Side-chain edits in a nanobody designed against a UspA domain protein

The target was a UspA domain protein: MGRIVVGVDGSDQSIKALRWAVRQAELTGDTVEAVNSWEYPATSWASMMPGLPEDFDPQAVATVALNEALEEALGAEGAARVEKVVVIGNAALTLVERSKGAELLVVGARGYSGFKATLLGSVSLHVTQHATCPVTVVHE

The starting nanobody, numbered sequentially along its chain, was: QLQLVESGGGLVQAGGSLRLSCTASGSRLLMGWFRQGPGKEREFVAVIGHKEGFTYYVDSVKGRFTISRDNAKNTLYLQMNSLKSEDTAVYYCAAFRVGFFFKIYWGKGTRVTVSS

In silico complex, binder last:
């Protein structure tokens, strides 16, 4: 029984990648780990001066995003079967680290869409070069 | 450009109810509410996914406040019931982008005053 890791950023393409990963896991008897990795960019940090309240937990917001993506992709029961991981960190580096010991890493070809704003192509390229397991890139 | 415009603030007696609205143009984003009481730091209140089913509330408002949205109208709501004097604050609408970078977009705020 192996582990399939899928990168999720809330985009339509990451939802398609998630569905693909679960179908693959059903065929192989593997488990699925859905990973959202986020970080503050330096410019957003500066524009949030004096910063967020001490009791605010951005991980709670990211967890809502991940749970929503899972339920959209899989329905409530399917989502409950998936291990959820929300971490602070660079997405490409986090996914490469999570690929250690994994059977497969699954990513969408592009991330959350906006004109010329997405860098998930950069993440996809990085993980295919550096992951320590096979990588599937899900298009469309 | 994303613009967040709050409305619905006002004066209300303790135990009463008030409904805040926030209009947002454009993208499907996670949205939420923060508030800043007199002499206090801004604090988180609630967040909702771009679908209504996924919400999270700070403990102090659970059971009293309900966050919702109408995507056809690009409008976010906060239904506030059983209001207490400690709910007096400027309430800010917020939108969240959670991808590689976490980013928050802020509204200008709407004032809520709860009188005893």
């Amino acid at each position: 029984m192996g582990r399939i890791v899928v990168g999720v950023d809330g985009s339509d393409q990451s939802i398609k990648a998630l569905r693909w990963a679960v179908r693959q896991a059903e065929l192989t008897g593997d488990t699925v780990e859905a990973v959202n990795s986020w970080e503050y960019p330096a410019t957003s940090w500066a524009s949030m001066m004096p910063g967020l309240p001490e009791d605010f937990d951005p991980q709670a917001v990211a967890t809502v995003a991940l749970n929503e993506a899972l339920e959209e992709a899989l329905g409530a029961e399917g989502a409950a079967r998936v291990e959820k991981v929300v971490v602070i960190g660079n997405a490409a580096l986090t996914l490469v680290e999570r690929s250690k010991g994994a059977e497969l890493l699954v990513v969408g070809a592009r991330g959350y869409s906006g004109f010329k704003a997405t860098l998930l192509g950069s993440v996809s390229l990085h993980v295919t070069q550096h992951a320590t397991c096979p990588v599937t890139v899900v298009h469309e | 450009q994303l613009q967040l415009v709050e409305s619905g603030g006002g004066l209300v007696q303790a135990g009463g109810s008030l409904r805040l609205s926030c209009t947002a143009s454009g993208s499907r984003l996670l949205m939420g509410w923060f508030r800043q009481g007199p002499g206090k730091e801004r604090e988180f209140v609630a967040v909702i996914g771009h679908k209504e089913g996924f919400t999270y509330y700070v403990d102090s408002v659970k059971g009293r406040f309900t966050i919702s949205r109408d995507n056809a109208k690009n409008t976010l709501y906060l239904q506030m019931n059983s209001l207490k004097s400690e709910d007096t604050a400027v309430y800010y609408c917020a939108a969240f982008r959670v991808g590689f970078f976490f980013k928050i977009y802020w509204g200008k705020g709407t004032r809520v005053t709860v009188s005893s």

All structures and binding outcomes described here were predicted by computation, and none was measured.

Trial 1. Phe102 to Met changed a residue in the binder's CDR3 loop. Its ring had lain among the target's Trp38, Tyr40, Phe56, Pro58 and Val61, and its backbone had hydrogen-bonded to that of Glu39. The edit was predicted to be tolerated, without benefit, so the starting design remained the parent. The variant could not be placed reliably, leaving it uncertain whether methionine filled the same space.

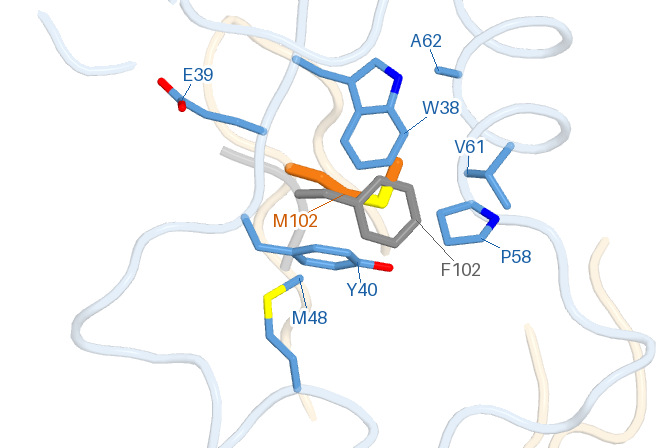
Phe102 to Met is shown with the old side chain in gray, the new one in orange, and target residues including Trp38, Tyr40, Pro58 and Val61 in blue. Only one of the repeated predictions is pictured each time, with dashes for its possible hydrogen bonds; a bond that most other predictions lack is treated as absent in the text.

Trial 2. Glu52 to Ala removed a CDR2 carboxylate that had made no consistent contact with the target. Predicted affinity increased, and this variant became the parent. Ala52 rested against the target's Glu71, and the backbones of binder Ala52 and Gly53 hydrogen-bonded to target Glu68. Removing a negative charge probably let the loop settle closer to this acidic helix face.

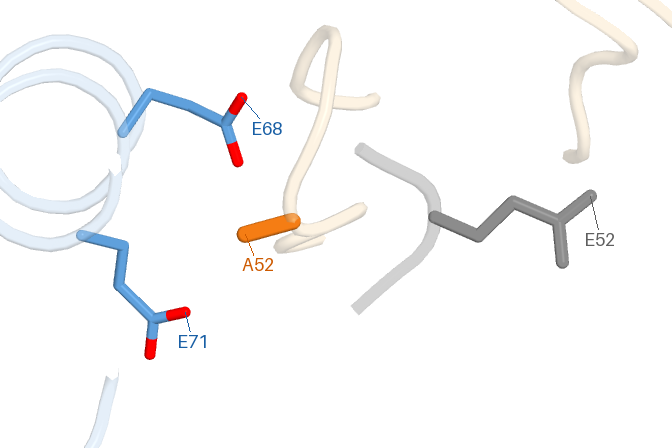
Glu52 to Ala appears beside target Glu68 and Glu71, with the old binder laid onto the new pose.

Trial 3. Leu30 to Thr altered a CDR1 residue that had leaned on Val64 and Ala65 of the same target helix. The variant was expected to be a weaker binder and was set aside. No dependable structure emerged to explain this, though a shorter, more polar side chain would plausibly cover that nonpolar patch less well.

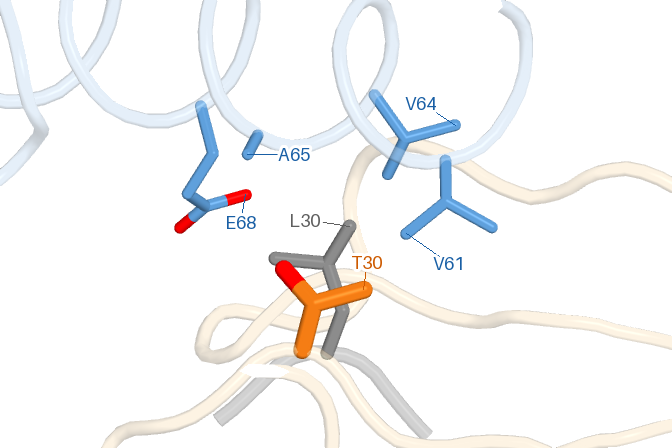
Leu30 to Thr is drawn with target Val61, Val64, Ala65 and Glu68.

Trial 4. Phe54 to Arg replaced a CDR2 ring that had lain across the target's Asn67, Glu68 and Glu71. Predicted affinity was essentially unchanged, and the parent stayed. Arginine still touched Asn67, made a hydrogen bond involving backbone with Glu68, and formed a salt bridge with Glu71. Surface charge pairs compete with water, so the bridge may only have repaid the loss of the ring's packing.

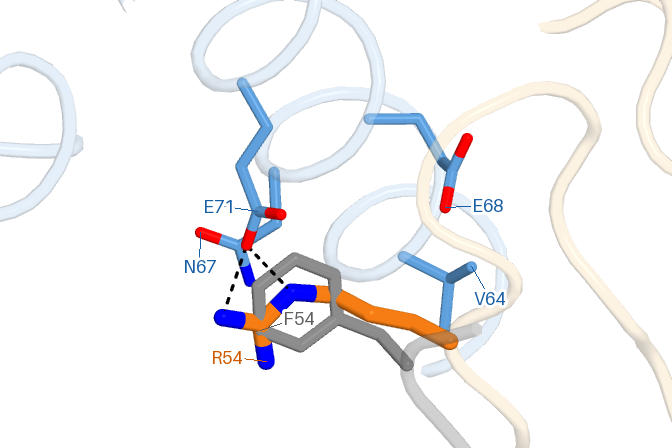
Phe54 to Arg is shown against target Val64, Asn67, Glu68 and Glu71.

Trial 5. Phe102 to Val shortened the CDR3 side chain that, in this parent, touched the target's Trp38, Phe56, Pro58 and Val61. The edit was computed to be unfavorable and was dropped. Valine made a backbone hydrogen bond to target Glu39 but, of those packing partners, retained only Trp38. Since methionine had been tolerated, the position seemed to need hydrophobic reach more than aromaticity itself.

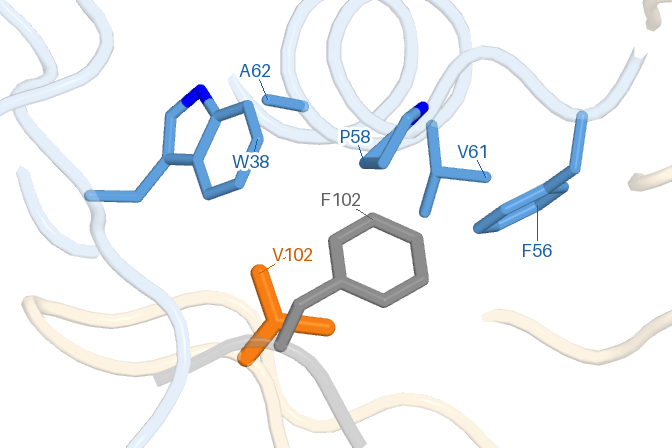
Phe102 to Val is seen among target Trp38, Phe56, Pro58, Val61 and Ala62.

Trial 6. Gly49 to Ser added a small side chain near the start of CDR2, where glycine had only grazed the target's Val64 and Glu68. The variant was superior by the score and became the parent. Serine both packed against Glu68 and hydrogen-bonded to it, although binder Ala52 lost its own bond to that residue. A short hydroxyl-bearing side chain probably suited the narrow gap beside the carboxylate.

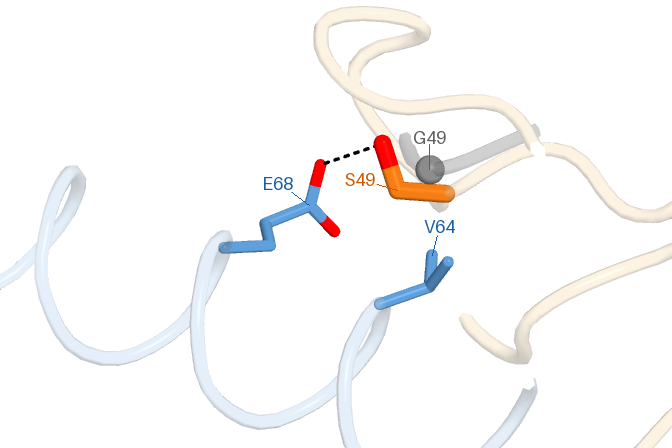
Gly49 to Ser is drawn next to target Val64 and Glu68.

Trial 7. Phe100 to Leu trimmed a CDR3 residue whose ring had met the target's Ala91 and Val123 and whose backbone had paired with that of Glu39. The two designs were about level by the score, so phenylalanine stayed. Leucine preserved the backbone bond but no longer reached Ala91 or Val123. The contacts did not explain why that loss cost so little.

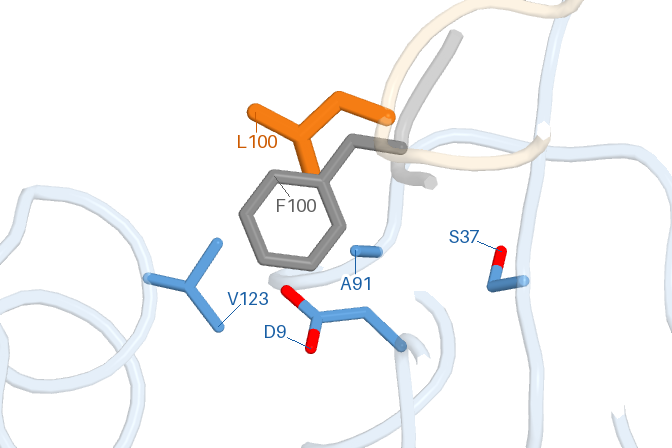
Phe100 to Leu appears with target Asp9, Ser37, Ala91 and Val123.

Trial 8. Val98 to Tyr and Phe101 to Tyr were made together in CDR3. The valine had touched the target's Ala62, and the phenylalanine its Glu39, Tyr40 and Pro41. Predicted affinity decreased, and neither edit was kept. Tyr98 spread over target Asp9, Gly10, Asn36, Ala62 and Ala65 and hydrogen-bonded to Asn36, while Tyr101 held only Glu39. Crowding at position 98 or lost packing at 101 could have been responsible, but the paired edits could not be separated.

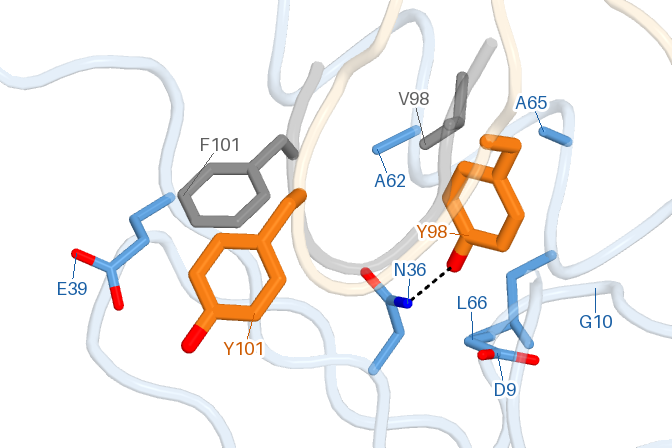
Val98 to Tyr and Phe101 to Tyr are shown with target residues including Asp9, Asn36, Glu39, Ala62 and Ala65.

Trial 9. Phe54 to Leu put a smaller hydrophobic group where the binder's ring had covered target Asn67, Glu68 and Glu71. The edit was computed to be neutral, and the parent was retained. Leucine touched the same residues. Together with the arginine result, this suggested that several fairly large side chains could lie along the helix about equally well.

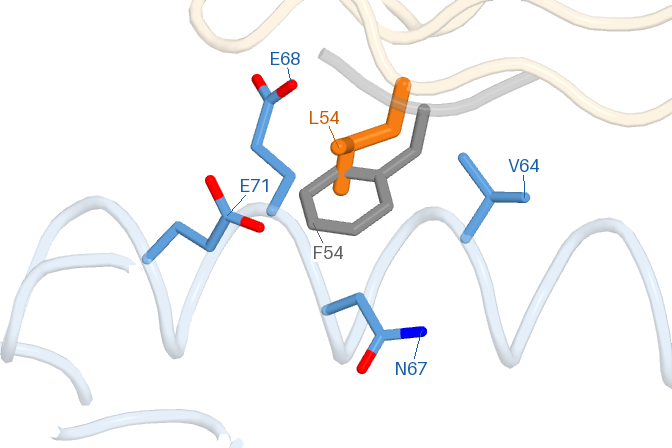
Phe54 to Leu is drawn alongside target Val64, Asn67, Glu68 and Glu71.

Trial 10. Lys103 to Tyr changed a CDR3 residue that had lacked any lasting contact with the target. This edit was predicted to be advantageous and was carried forward. Tyrosine packed against the target's Pro41, with the other contacts undisturbed. Aromatic rings often stack well on proline, and this added contact was the likely source of the gain.

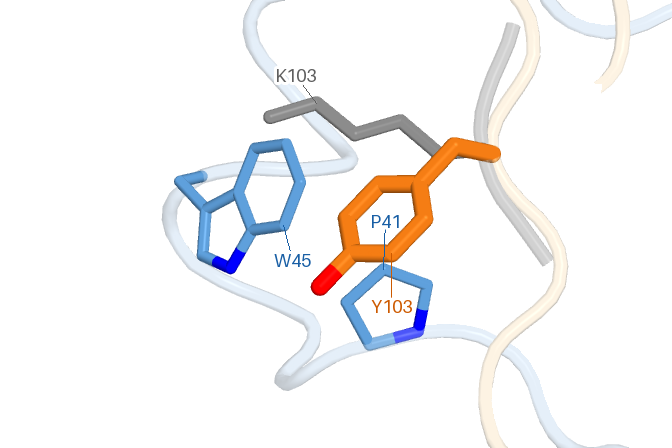
Lys103 to Tyr is shown near target Pro41 and Trp45.

Trial 11. Leu30 to Thr was combined with Tyr103 to Ser. The leucine had covered the target's Val64 and Ala65, and the tyrosine its Pro41. The variant was expected to be a far weaker binder, and the parent stood. Thr30 touched target Val61 instead, Ser103 found no stable partner, and binder Phe34 and Val47 lost their contacts with target Phe56 and Val61, respectively. Trials 3 and 10 suggested that both edits contributed, in unknown shares.

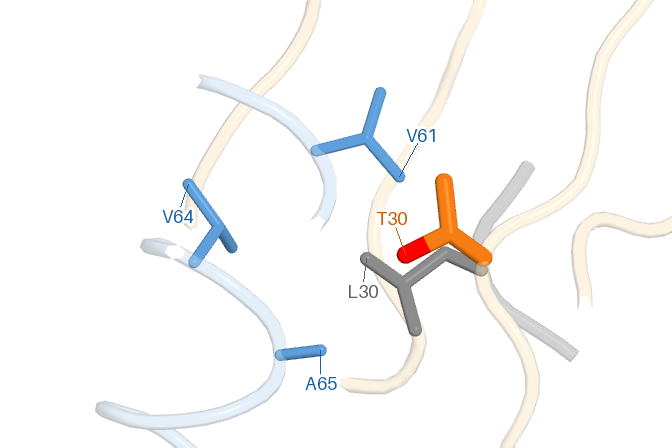
Leu30 to Thr appears with target Val61, Val64 and Ala65.

Trial 12. Leu30 to Trp enlarged the CDR1 side chain that sat on the target's Val64 and Ala65. Predicted affinity decreased sharply, so leucine was kept. Tryptophan maintained those contacts and added target Val61, but in the binder's framework Phe34 and Phe44 came away from target Phe56, and Val47 from Val61. The bulky indole may have wedged the surfaces apart. With threonine also disfavored, a medium-sized nonpolar residue appeared to fit best.

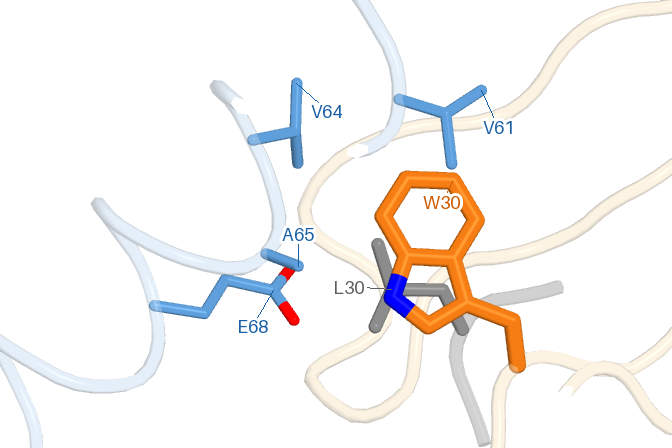
Leu30 to Trp is drawn against target Val61, Val64, Ala65 and Glu68.

Trial 13. Phe54 to Leu was paired with Phe100 to Trp. Phe54 had lain on the target's Asn67, Glu68 and Glu71, while Phe100 had touched its Asp9, Ala91 and Val123 and bonded to the Glu39 backbone. The variant was expected to be a stronger binder, and both edits entered the parent. All those contacts persisted, and tryptophan also reached target Gly7, Val8 and Leu95. Because Phe54 to Leu alone had been neutral in an earlier parent, fuller occupation of this pocket by the indole was the likelier cause.

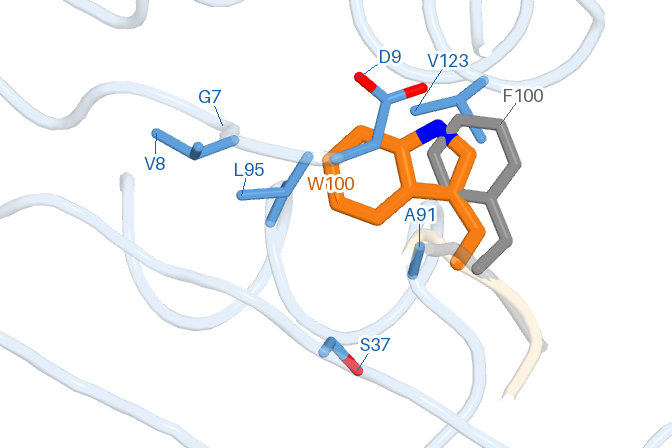
Phe100 to Trp is shown amid target Gly7, Val8, Asp9, Ser37, Ala91, Leu95 and Val123.

Trial 14. Arg97 to Lys exchanged positive side chains at a CDR3 position that rested on the target's loop residue Tyr112. Predicted affinity held about steady, and arginine stayed. Lysine also lay against Tyr112, suggesting that this contact did not require a guanidinium group. A salt bridge between binder Arg28 and target Asp12 disappeared without evident cost.

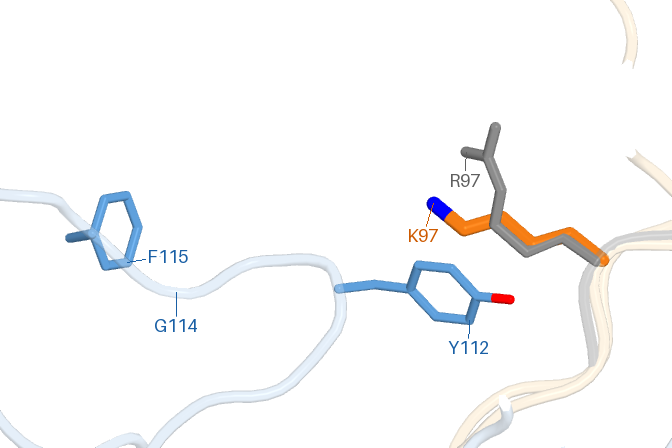
Arg97 to Lys is seen beside target Tyr112, Gly114 and Phe115.

Trial 15. Ile104 to Phe placed a ring near the end of CDR3, where isoleucine had touched the target's Leu52. The variant was inferior by the score and was not retained. Phenylalanine reached target Tyr40, Met48 and Gly51 as well as Leu52, while binder Val47 lost contact with target Val61. The contacts, mostly gains, gave no clear explanation, although the larger ring might have strained nearby packing.

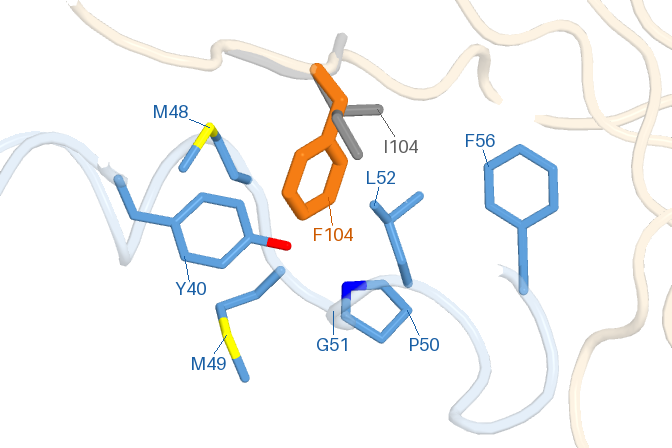
Ile104 to Phe is drawn with target residues including Tyr40, Met48, Gly51 and Leu52.

Trial 16. Arg97 to His put a shorter, mostly uncharged side chain in place of the arginine lying on target Tyr112. The edit was predicted to be tolerated but offered no advantage, leaving the parent as it was. Histidine maintained the Tyr112 contact. As lysine had done likewise, the position seemed to supply general packing with little dependence on charge.

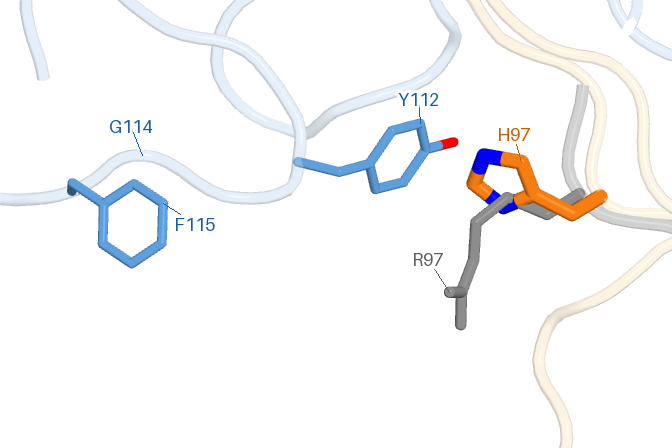
Arg97 to His appears next to target Tyr112, Gly114 and Phe115.

Trial 17. Ser49 to Tyr and Gly53 to Tyr introduced two rings into CDR2. The serine had packed against and hydrogen-bonded to target Glu68, whereas the glycine had no regular partner. The pair was predicted to be severely damaging and was discarded. Tyr49 touched target Val64, Ala65 and Glu68 without the hydrogen bond, and Tyr53 made no persistent contact. The binder shifted, pulling its Leu30 off target Val64 and Ala65. Excess bulk at 49, lost glycine flexibility at 53, or both could have caused this.

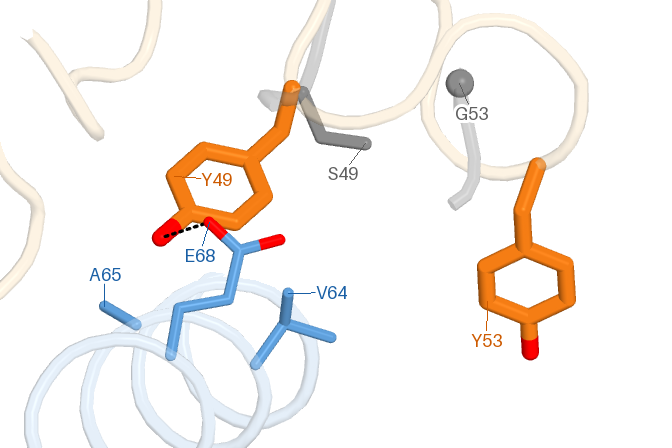
Ser49 to Tyr and Gly53 to Tyr are shown with target Val64, Ala65 and Glu68, with the old binder laid onto the new pose.

The best design of the series was the variant from trial 13, which carried Gly49 to Ser, Glu52 to Ala, Phe54 to Leu, Phe100 to Trp and Lys103 to Tyr. It was far superior to the starting design by the score, and its interface was predicted with confidence.

Its sequence was: QLQLVESGGGLVQAGGSLRLSCTASGSRLLMGWFRQGPGKEREFVAVISHKAGLTYYVDSVKGRFTISRDNAKNTLYLQMNSLKSEDTAVYYCAAFRVGWFFYIYWGKGTRVTVSS

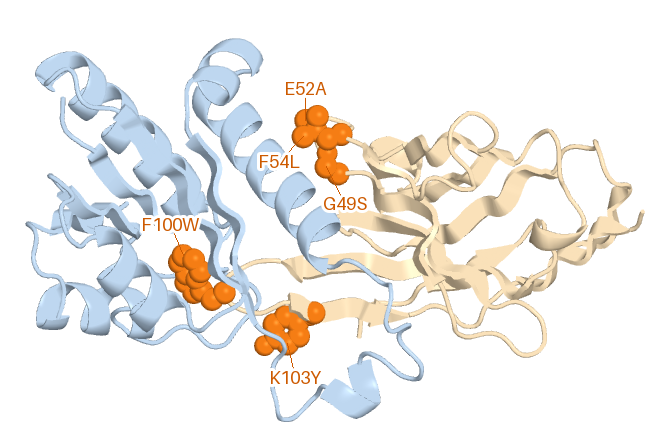
The whole final complex is shown with the target in pale blue, the binder in pale orange, and side chains that differ from the start as orange spheres.

The predictions favored a binder with a largely aromatic CDR3, held to the backbone of target Glu39 by hydrogen bonds from binder positions 100 and 102. Tryptophan appeared best at 100, reaching from target Gly7 and Val8 across to Ala91, Leu95 and Val123. Position 102 called for a long hydrophobic side chain, phenylalanine or methionine, and 103 benefited from tyrosine against target Pro41.

Along the target helix running from Ala60 to Glu72, the preferred chemistry changed with the surface. Its nonpolar part suited leucine at binder position 30, with framework residues Phe34, Phe44 and Val47 covering target Val61 and nearby Phe56. Its acidic part suited small, uncharged CDR2 residues: serine at 49 and alanine at 52, with the loop's backbone bonding to target Glu68. Binder positions 54 and 97 accepted every replacement tried.

The predictions argued against a negative charge at binder position 52, threonine or tryptophan at 30, valine at 102 and phenylalanine at 104, as well as paired tyrosines at 49 and 53 or at 98 and 101. Touching more of the target was not enough: added aromatic bulk was favored only where the rest of the interface stayed in place.